The surface covered by this binder was a patch of short helical stretches and neighbouring loops on a rhodanese-like domain-containing protein from a Chloroflexota bacterium. It mixed exposed leucine, valine and methionine side chains with polar and charged groups. The binder, an 88-residue minibinder, faced it with the first and third of its three helices. All structures and outcomes described here were computed, not measured.

Target sequence: MIQEVDLQRAKELIGEGIPIVDVREQRDYDSAHVPGAVHIPLNDILMDTSILPEGDILFVCNVGVTSRVASEMALAAGRANVYNMSDGTKGWVAEGNPVDSA

Starting binder sequence: SEDESEEDVDEFIELIIEIYKLIKRMKEEGPTPEEVKELRERLEKFMREVKEAKEEDDDDDDALEELIQVVKILMRMLEKLYEKAERR

Folding the sequences together gives this model.
């Protein structure tokens, strides 16, 4: 099941220790990403879903589309529950939340 | 009206997933050149539709741009299948 989550719910999940997977290109990730996010580009997921962290995952991209595709792929690969940050990194930044950079 | 815009993006995502599953099956079962050609034409048509939607609707510009990037990944995957399917 894919759960679309807003920024407030995403922060709760992050605080609970749910792994965050940023599926954008390297350049976007290096520029600004949600703190603690692991970078796994969508292309790599499409090639091999076993590279994803164990358990439930919070997927993130810029505006929630690419990360929704990643969520669907993880679900199709047998994951029971995944989260998609529907507002994306752009929403995260627009709300004034902190980011890391490479 | 906002629901209509989001429904279009959702429909594009569903099509992407369907196409990905077809590509995976073709890789596993061995593609025919005709199957690869047909899917390429479908992807090219889909790319034109997404770009056209992006030009007509500024509200979904970022989302449709993300869809374009995903379609490019699928086209690259299919190109590799096409090269193998052209063996005699």
């Amino acid at each position: 099941m894919i759960q679309e989550v807003d920024l407030q719910r995403a922060k709760e999940l992050i605080g609970e220790g749910i792994p965050i997977v940023d599926v954008r290109e390297q350049r976007d990730y290096d520029s600004a990403h949600v703190p603690g996010a692991v970078h796994i580009p969508l292309n790599d997921i499409l090639m091999d879903t076993s590279i994803l962290p164990e358990g439930d995952i919070l997927f993130v991209c810029n505006v929630g589309v690419t990360s929704r595709v990643a969520s669907e792929m993880a679900l199709a690969a047998g994951r029971a529950n995944v989260y998609n940050m529907s507002d994306g990194t752009k929403g995260w930044v627009a709300e004034g939340n902190p980011v890391d950079s490479a | 009206s906002e629901d209509e815009s989001e429904e279009d993006v959702d429909e594009f995502i569903e099509l992407i997933i369907e196409i990905y599953k077809l590509i995976k099956r073709m890789k596993e079962e061995g593609p025919t050149p005709e199957e690869v050609k047909e899917l390429r034409e479908r992807l090219e048509k889909f790319m034109r539709e997404v770009k056209e939607a992006k030009e007509e609707d500024d509200d979904d510009d970022d989302a449709l741009e993300e869809l374009i990037q995903v379609v490019k990944i699928l086209m690259r995957m299919l190109e590799k299948l096409y090269e193998k399917a052209e063996r005699r």

On the binder's first helix, Asp10 formed a salt bridge with the target's Arg68, while Ile13, Ile17 and Tyr20 lay across the target's Val65, Arg68, Glu72, Met73 and Leu46. On the third, Asp62 paired with the target's Lys90, and Glu66 hydrogen-bonded to the target's backbone around Asn62 to Thr66. Binder Leu67, Val70 and Ile73 continued the contact over the target's Val65, Thr66, Leu42 and Asn43.

Every swap below was made in the binder, and each variant was built on and compared with the best design so far.

## Variant 1

Swapping Leu67 to Phe left the ranking about the same. Both side chains rested against the target's Val65, so the larger ring found no new partner, and binder Ile13 lost its own contact with that valine. The starting design was kept.

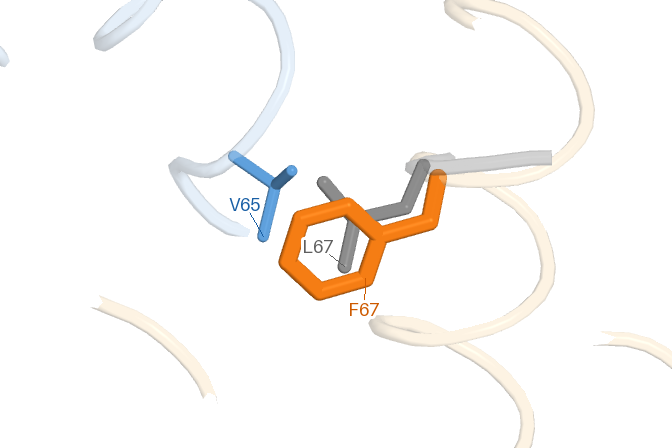
Leu67 to Phe beside the target's Val65, with the old side chain in gray, the new one in orange and target residues in blue. These views use one predicted model apiece and draw its polar contacts as dashes; some don't hold up in repeat predictions, and the text doesn't count them.

## Variant 2

Ile16 to His, Ile17 to Val, Glu66 to Ala and Ile73 to Val together brought a large predicted loss. The binder could not be placed reliably, so only the old contacts were known. Alanine could not supply Glu66's hydrogen bonds, and the valines shortened side chains that had reached the target's Glu72, Leu42 and Asn43. No single swap could be blamed, and the set was dropped.

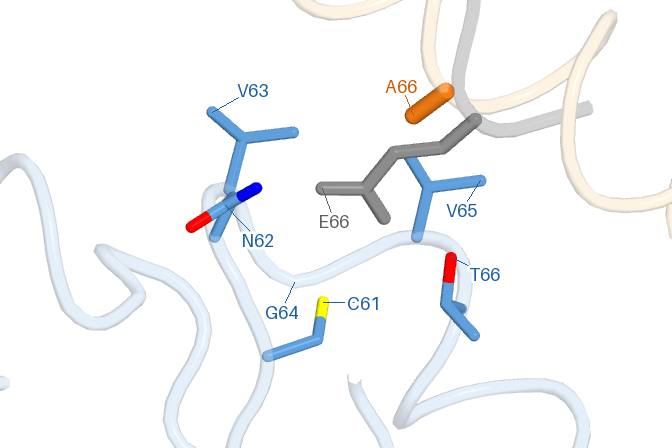
Glu66 to Ala, with the target's stretch from Cys61 to Thr66.

## Variant 3

Met77 to Asn ranked higher. The methionine, on the third helix, had made no lasting contact with the target. Asparagine hydrogen-bonded to the target's Asn43 and sat against its Leu46. An amide can both donate and accept hydrogen bonds, which probably suited this partly polar edge of the site. As the only swap, it earned the credit and was carried forward.

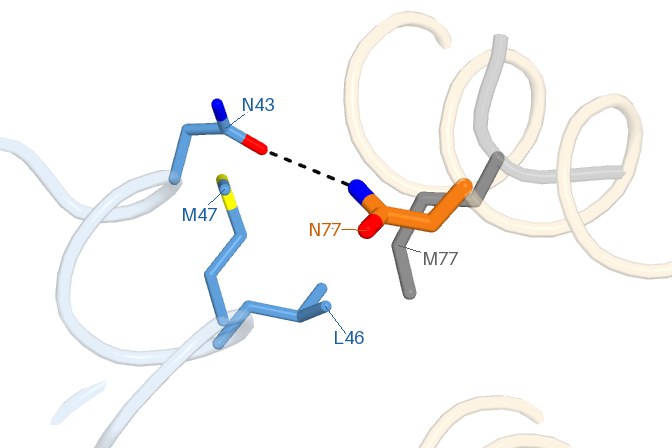
Met77 to Asn, with the target's Asn43, Leu46 and Met47.

## Variant 4

With Asp10 to Val, Ala63 to Asn, Val70 to Phe and Arg76 to His, the design ranked far lower and was discarded. No dependable binding arrangement emerged. Valine removed the charge that had paired with the target's Arg68. Binder Val70 had been tucked among the target's Leu42, Thr66 and Val69, where a rigid ring may have been too bulky, though the swaps were not separated.

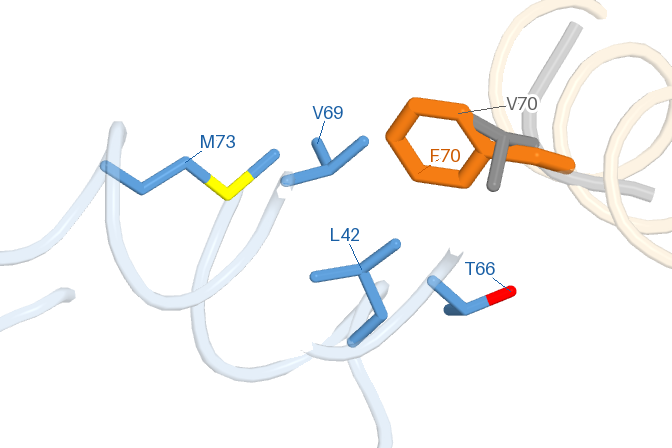
Val70 to Phe, with the target's Leu42, Thr66, Val69 and Met73.

## Variant 5

Ile17 to Leu, Tyr20 to Asn and Asp60 to Phe gave a predicted gain. Leu17 kept the contact with the target's Glu72 and also reached its Met73. Asn20 gave up the tyrosine's contact with that methionine, but stayed against the target's Leu46 and hydrogen-bonded to its backbone. Loop position 60 engaged the target in neither form.

Elsewhere, binder Ile13 gained the target's Val69, Val70 slipped off its Thr66 and Val69, and Asp62 sat less snugly against its Lys90. The first helix plausibly fitted better, with leucine covering the methionine and the amide meeting an exposed backbone group, but the credit belonged to the set. All three swaps were kept.

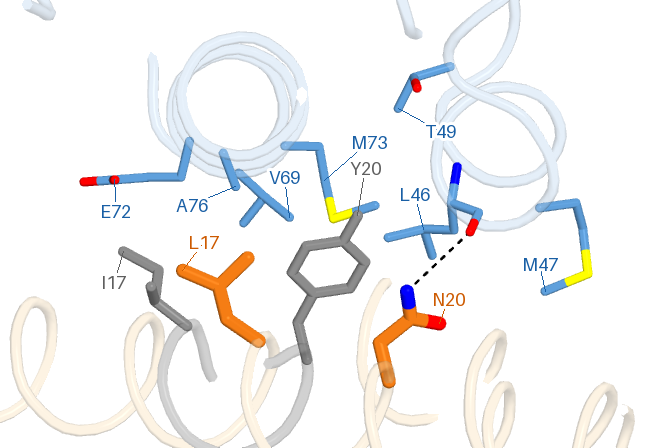
Tyr20 to Asn and Ile17 to Leu, with target residues including Leu46, Glu72 and Met73.

## Variant 6

Ala63 to Gln made no appreciable difference to the ranking. Alanine had only grazed the target's Val63 and Val65, whereas the longer glutamine lay against Val65. That extra contact was evidently not enough by itself, and the swap was not adopted.

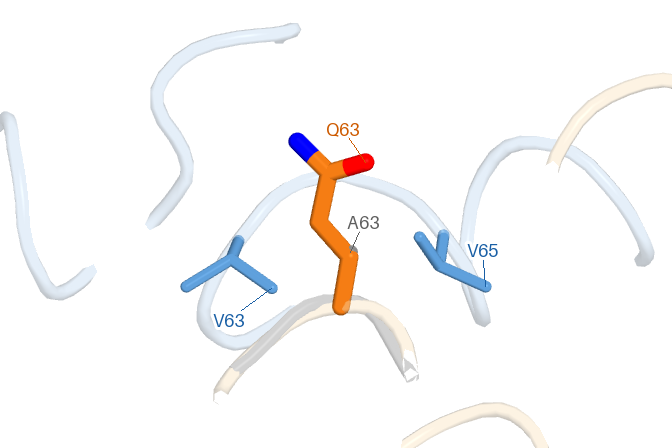
Ala63 to Gln, with the target's Val63 and Val65.

## Variant 7

The combination of Leu17 to Glu, Asn20 to Asp, Lys24 to Gln and Ala63 to Gly ranked far lower. Glu17 lost the target's Met73 and put a negative charge close to its Glu72. Asp20 moved onto that methionine and lost the backbone hydrogen bond to the target's Leu46, as might be expected when an amide donor becomes a carboxylate. Positions 24 and 63 had little contact to lose, although glycine can weaken a helix. Acids on this greasy, already acidic patch were a likely cause, and nothing was retained.

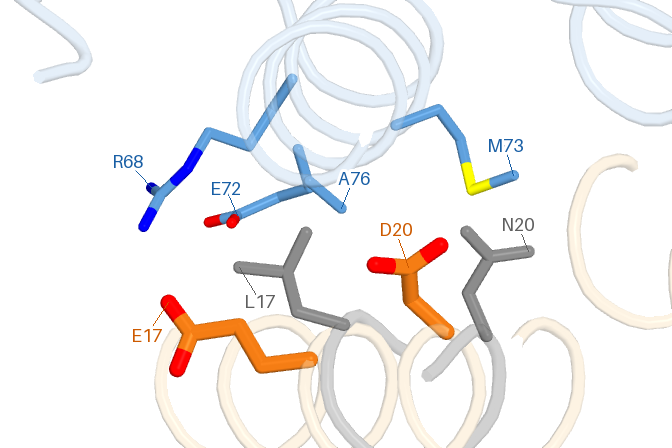
Leu17 to Glu and Asn20 to Asp, with the old binder laid onto the new pose and the target's Arg68, Glu72, Met73 and Ala76 drawn.

## Variant 8

After Asp58 to Pro, the ranking was essentially unchanged. This loop position did not engage the target with either residue, and the loop apparently accommodated proline's restricted backbone. The best design so far stayed as it was.

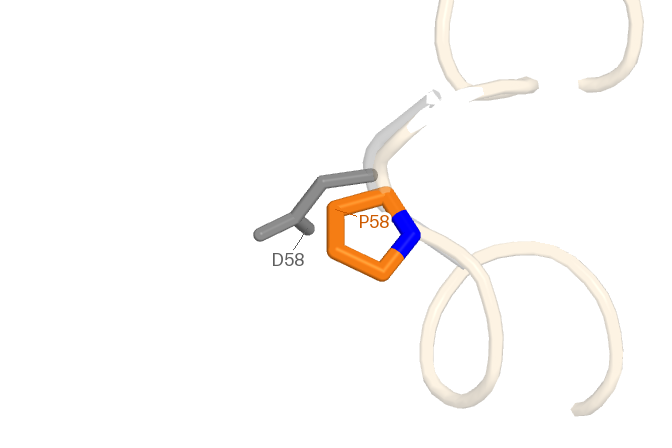
Asp58 to Pro, with no target residue near enough to draw.

## Variant 9

Asp10 to Phe, Glu66 to Ala and Ile73 to Leu came out about level with the best design so far and were not kept. Phe10 lay against the target's Arg68 in place of the salt bridge, and Leu73 still met its Asn43. Ala66 touched the target's Val65 but lost all the glutamate's hydrogen bonds, while binder Ile16 lost the target's Val69.

The contacts did not explain why this cost so little. Either the other swaps compensated, or Glu66 mattered less than it appeared to. Its hydrogen bonds were dispensable in this setting, which cautioned against blaming variant 2 on that alanine alone.

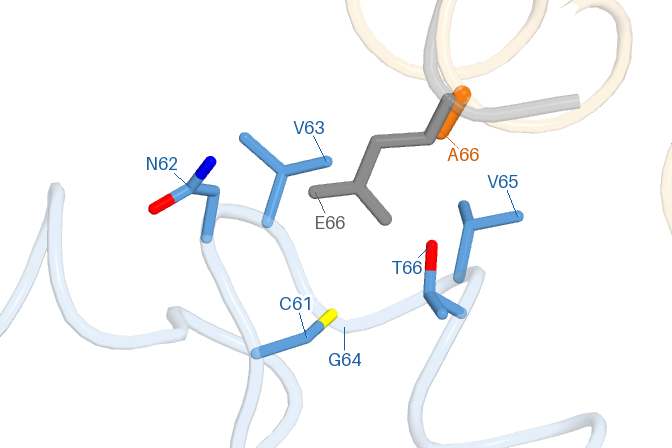
Glu66 to Ala, shown against target residues Cys61 through Thr66.

## Variant 10

A predicted loss followed Ile16 to Phe, Leu17 to Lys, Asn20 to Asp and Asp62 to Tyr. Some changes looked attractive: Phe16 spread from the target's Val69 onto its Leu46 and Met73, and Lys17 formed a salt bridge with its Glu72. However, Lys17 left the target's Met73, Asp20 again lacked the hydrogen bond to its Leu46, and Tyr62 touched its Lys90 without a charge pair. The lost interactions may have outweighed the new ones, even with added contacts from binder Val9, Ile13 and Val70. The variant was set aside.

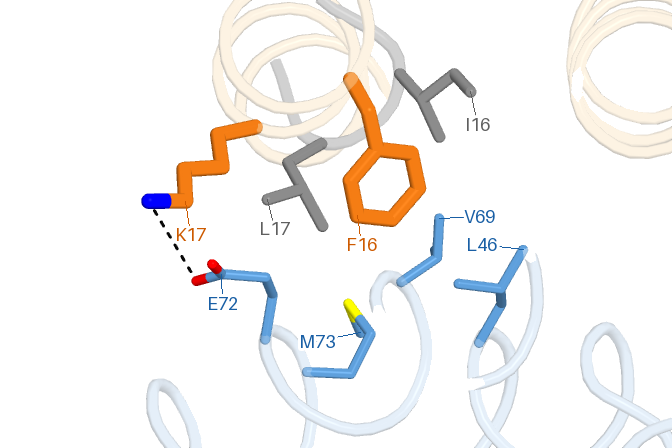
Ile16 to Phe and Leu17 to Lys, with the target's Leu46, Val69, Glu72 and Met73.

## Variant 11

Asn20 to Leu, Lys24 to Ile and Val70 to Gln sent the design far down the ranking. Leu20 covered the target's Leu46 and Met73 but could not hydrogen-bond, Ile24 only brushed that methionine, and Gln70 placed a polar group against the target's Leu42.

The whole binder shifted. It picked up contacts, including a salt bridge from its Asp59 to the target's Lys90, but Leu17 lost the target's Met73, Asp62 lost its Val63, and Glu66 lost the hydrogen bond to its Asn62. The swaps seemed to have unsettled both helices, and none was kept.

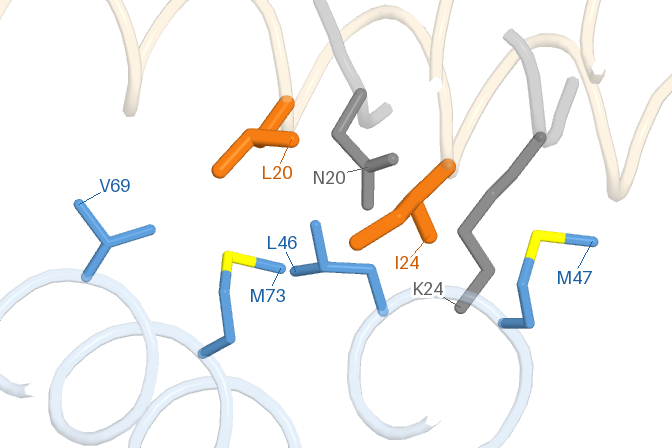
Asn20 to Leu and Lys24 to Ile, with the target's Leu46, Met47, Val69 and Met73.

## Variant 12

For Asp10 to Ser, Leu17 to Ile, Asp62 to Glu and Leu74 to Phe, the result was a large predicted loss. Ser10 no longer engaged the target's Arg68, and Ile17 no longer reached its Met73. Glu62 preserved the salt bridge to the target's Lys90 but left its Val63.

Phe74 settled against the target's Leu46, while the unchanged binder Asn20 lost its hold on that residue, suggesting that the ring displaced it. Binder Ile13 also lost the target's Val69. Much of the first helix's grip had gone, and the variant was dropped.

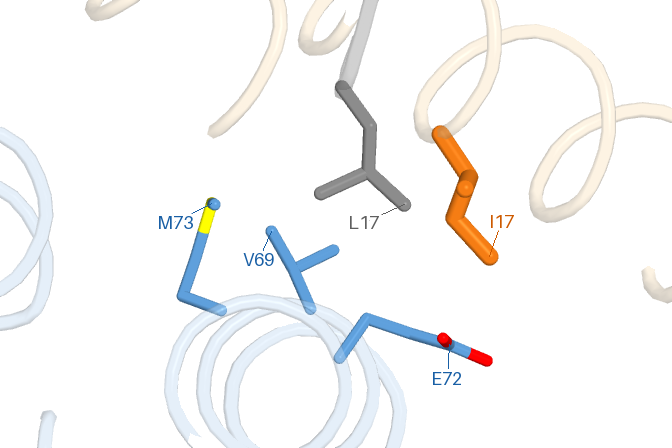
Leu17 to Ile, with the target's Val69, Glu72 and Met73.

## Variant 13

Glu18 to Ala, Asp61 to Ala, Ala63 to Gln and Val70 to Ile ranked higher. Ile70 kept the target's Leu42 and regained its Thr66, while Gln63 lay against its Val65. Neither new alanine engaged the target.

Since Gln63 alone had been neutral, isoleucine filling a little more space was a reasonable explanation. Removing two negative charges or favoring helix formation with alanine could also have helped. All four swaps went forward.

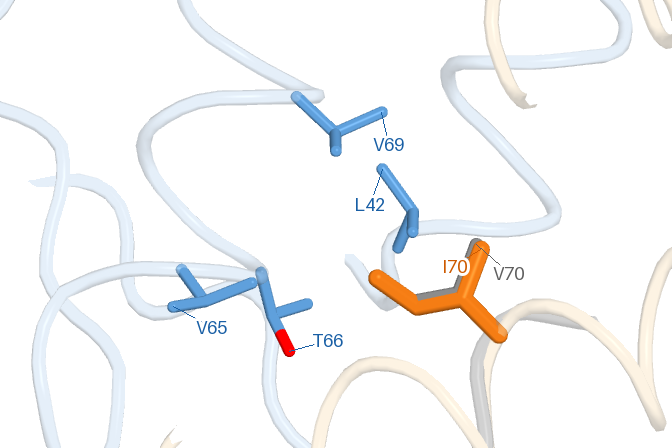
Val70 to Ile, with the target's Leu42, Val65, Thr66 and Val69.

## Variant 14

Arg25 to Glu, Pro33 to Leu and Leu43 to Ile produced no clear predicted gain or loss. These binder positions, on the first and second helices, had no sustained target contact before or after, which probably explained the tolerance. They were not adopted.

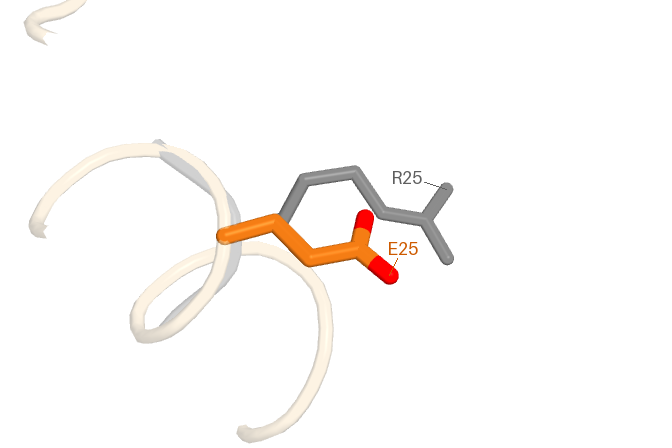
Arg25 to Glu, with no target residue close enough to show.

## Variant 15

Ile13 to His, Asp62 to Glu and Glu66 to Trp ranked far lower, and the modelled complex was too uncertain to interpret. Ile13 had rested on the target's Arg68 and Val69, where histidine would be more polar. Tryptophan might have crowded the target backbone that Glu66 had approached so closely, a problem alanine would not pose. Glu62 kept the charge but lengthened the side chain facing the target's Lys90. The set was discarded with the cause unresolved.

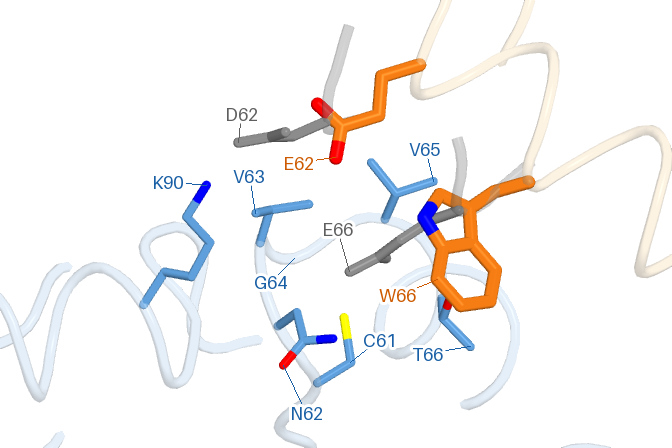
Glu66 to Trp and Asp62 to Glu, with the target's Cys61 to Thr66 and Lys90.

## Variant 16

The ranking held roughly steady with Lys24 to Val, Glu52 to Ala and Ile73 to Asp. Position 24 stayed at the fringe near the target's Leu46, and position 52 remained out of contact. Asp73 still touched the target's Asn43, although it came close to the like-charged target Glu25. Exposure to water may have softened that repulsion. None of the swaps was carried on.

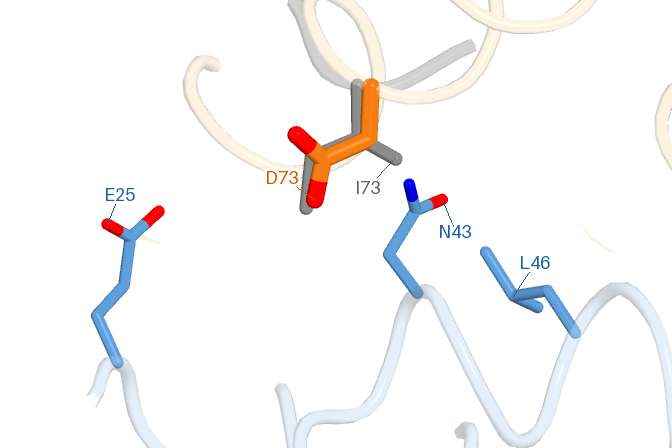
Ile73 to Asp, with the target's Glu25, Asn43 and Leu46.

## Variant 17

Gln69 to Asp ranked about the same. Although it sat next to binder Ile70, neither side chain at this position engaged the target, so the added charge presumably had little to act on. Glutamine was retained.

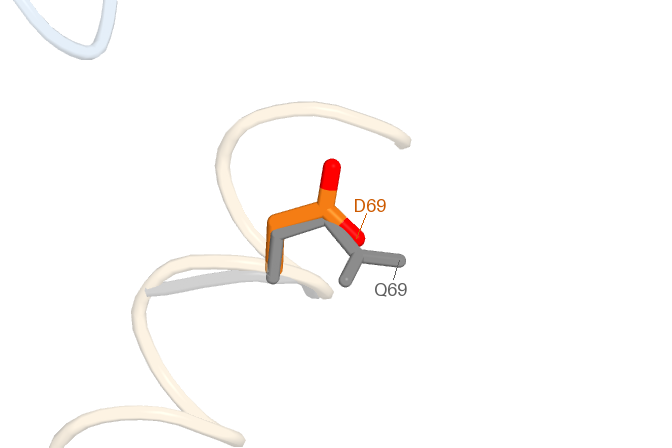
Gln69 to Asp, with no target residue within drawing range.

## Variant 18

Ile13 to Val, Asp62 to Tyr, Gln63 to Ser and Ile70 to Arg resulted in a large predicted loss, with no trustworthy placement of the binder. All four old residues had touched the target. Valine and serine shortened side chains, tyrosine removed the charge facing the target's Lys90, and arginine brought a long, charged group to the spot by its Leu42 and Thr66. Any of these could have contributed, and all were dropped.

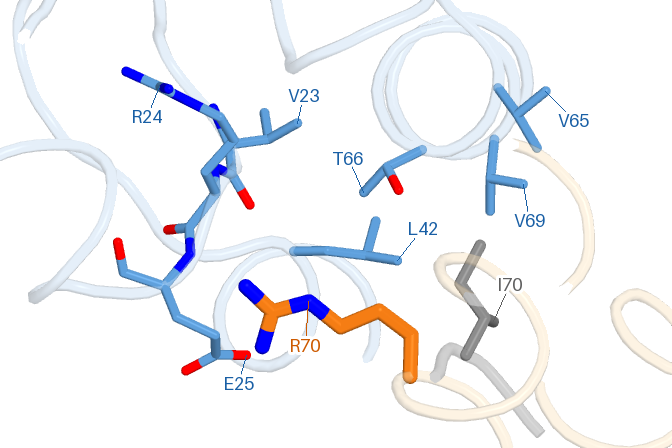
Ile70 to Arg, with the variant laid onto the earlier design's pose and target residues including Leu42, Val65, Thr66 and Val69 drawn.

## Variant 19

Glu2 to Ala, Lys24 to Val and Ala53 to Ser left the design at about the same rank. Positions 2 and 53 stayed out of the interface, and Val24 only skimmed the target's Leu46 and Met47, much as lysine had. The swaps were not kept.

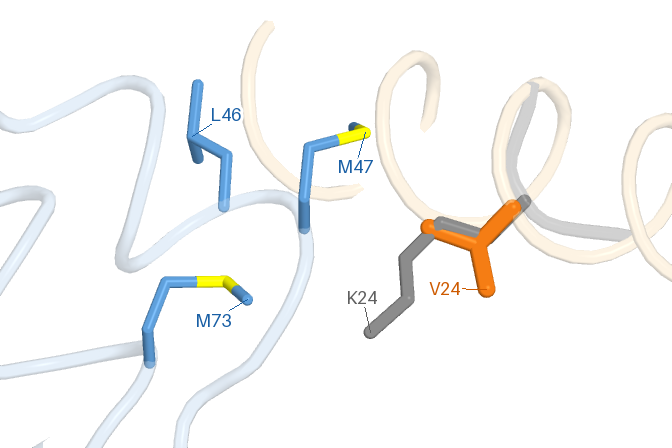
Lys24 to Val, with the target's Leu46, Met47 and Met73.

## The final design

The best design overall was variant 13, which also carried the swaps from variants 3 and 5. It ranked far higher than the start, and its interface was predicted with confidence.

Final binder sequence: SEDESEEDVDEFIELILAINKLIKRMKEEGPTPEEVKELRERLEKFMREVKEAKEEDDDFADQLEELIQIVKILMRNLEKLYEKAERR

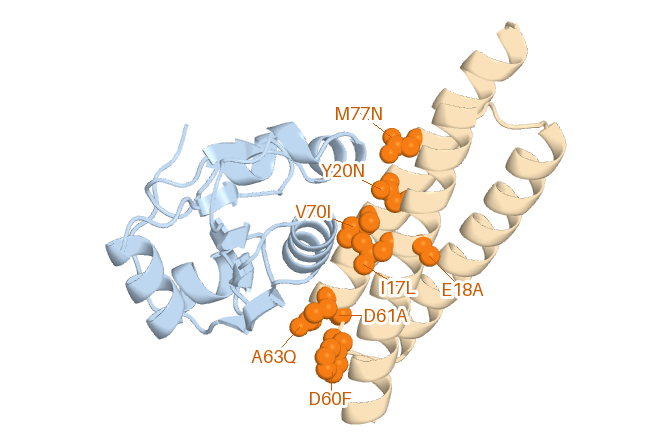
The final complex, with the target in pale blue, the binder in pale orange and side chains that differ from the start as orange spheres.

## What this target wants

The predictions favored medium-sized aliphatic side chains in the middle of the interface. Binder Ile13, Ile16 and Leu17 covered the target's Arg68, Val69, Glu72 and Met73, while Leu67 and Ile70 covered its Val65, Leu42 and Thr66. Around the target's Leu46 they favored small amides: Asn20 bonding to that residue's backbone and Asn77 to the target's Asn43. Only Asn77 was shown to help on its own.

Binder Asp62 paired with the target's Lys90, and every variant replacing it ranked lower, always alongside other swaps. Asp10 and Glu66 complemented the target's Arg68 and exposed backbone, yet both were replaced in one variant without a net predicted loss. Positions 24, 63 and 73 allowed some variety, as did several away from the interface.

The changes to avoid, all inferred from combined swaps, were charges at binder position 17, aspartate or leucine at 20, replacement of Ile13, aromatic or long polar side chains at 70, and large rings at 66 or 74. Overall, the predictions favored a close nonpolar fit bordered by well-placed hydrogen bonds over simply adding bulk or contacts.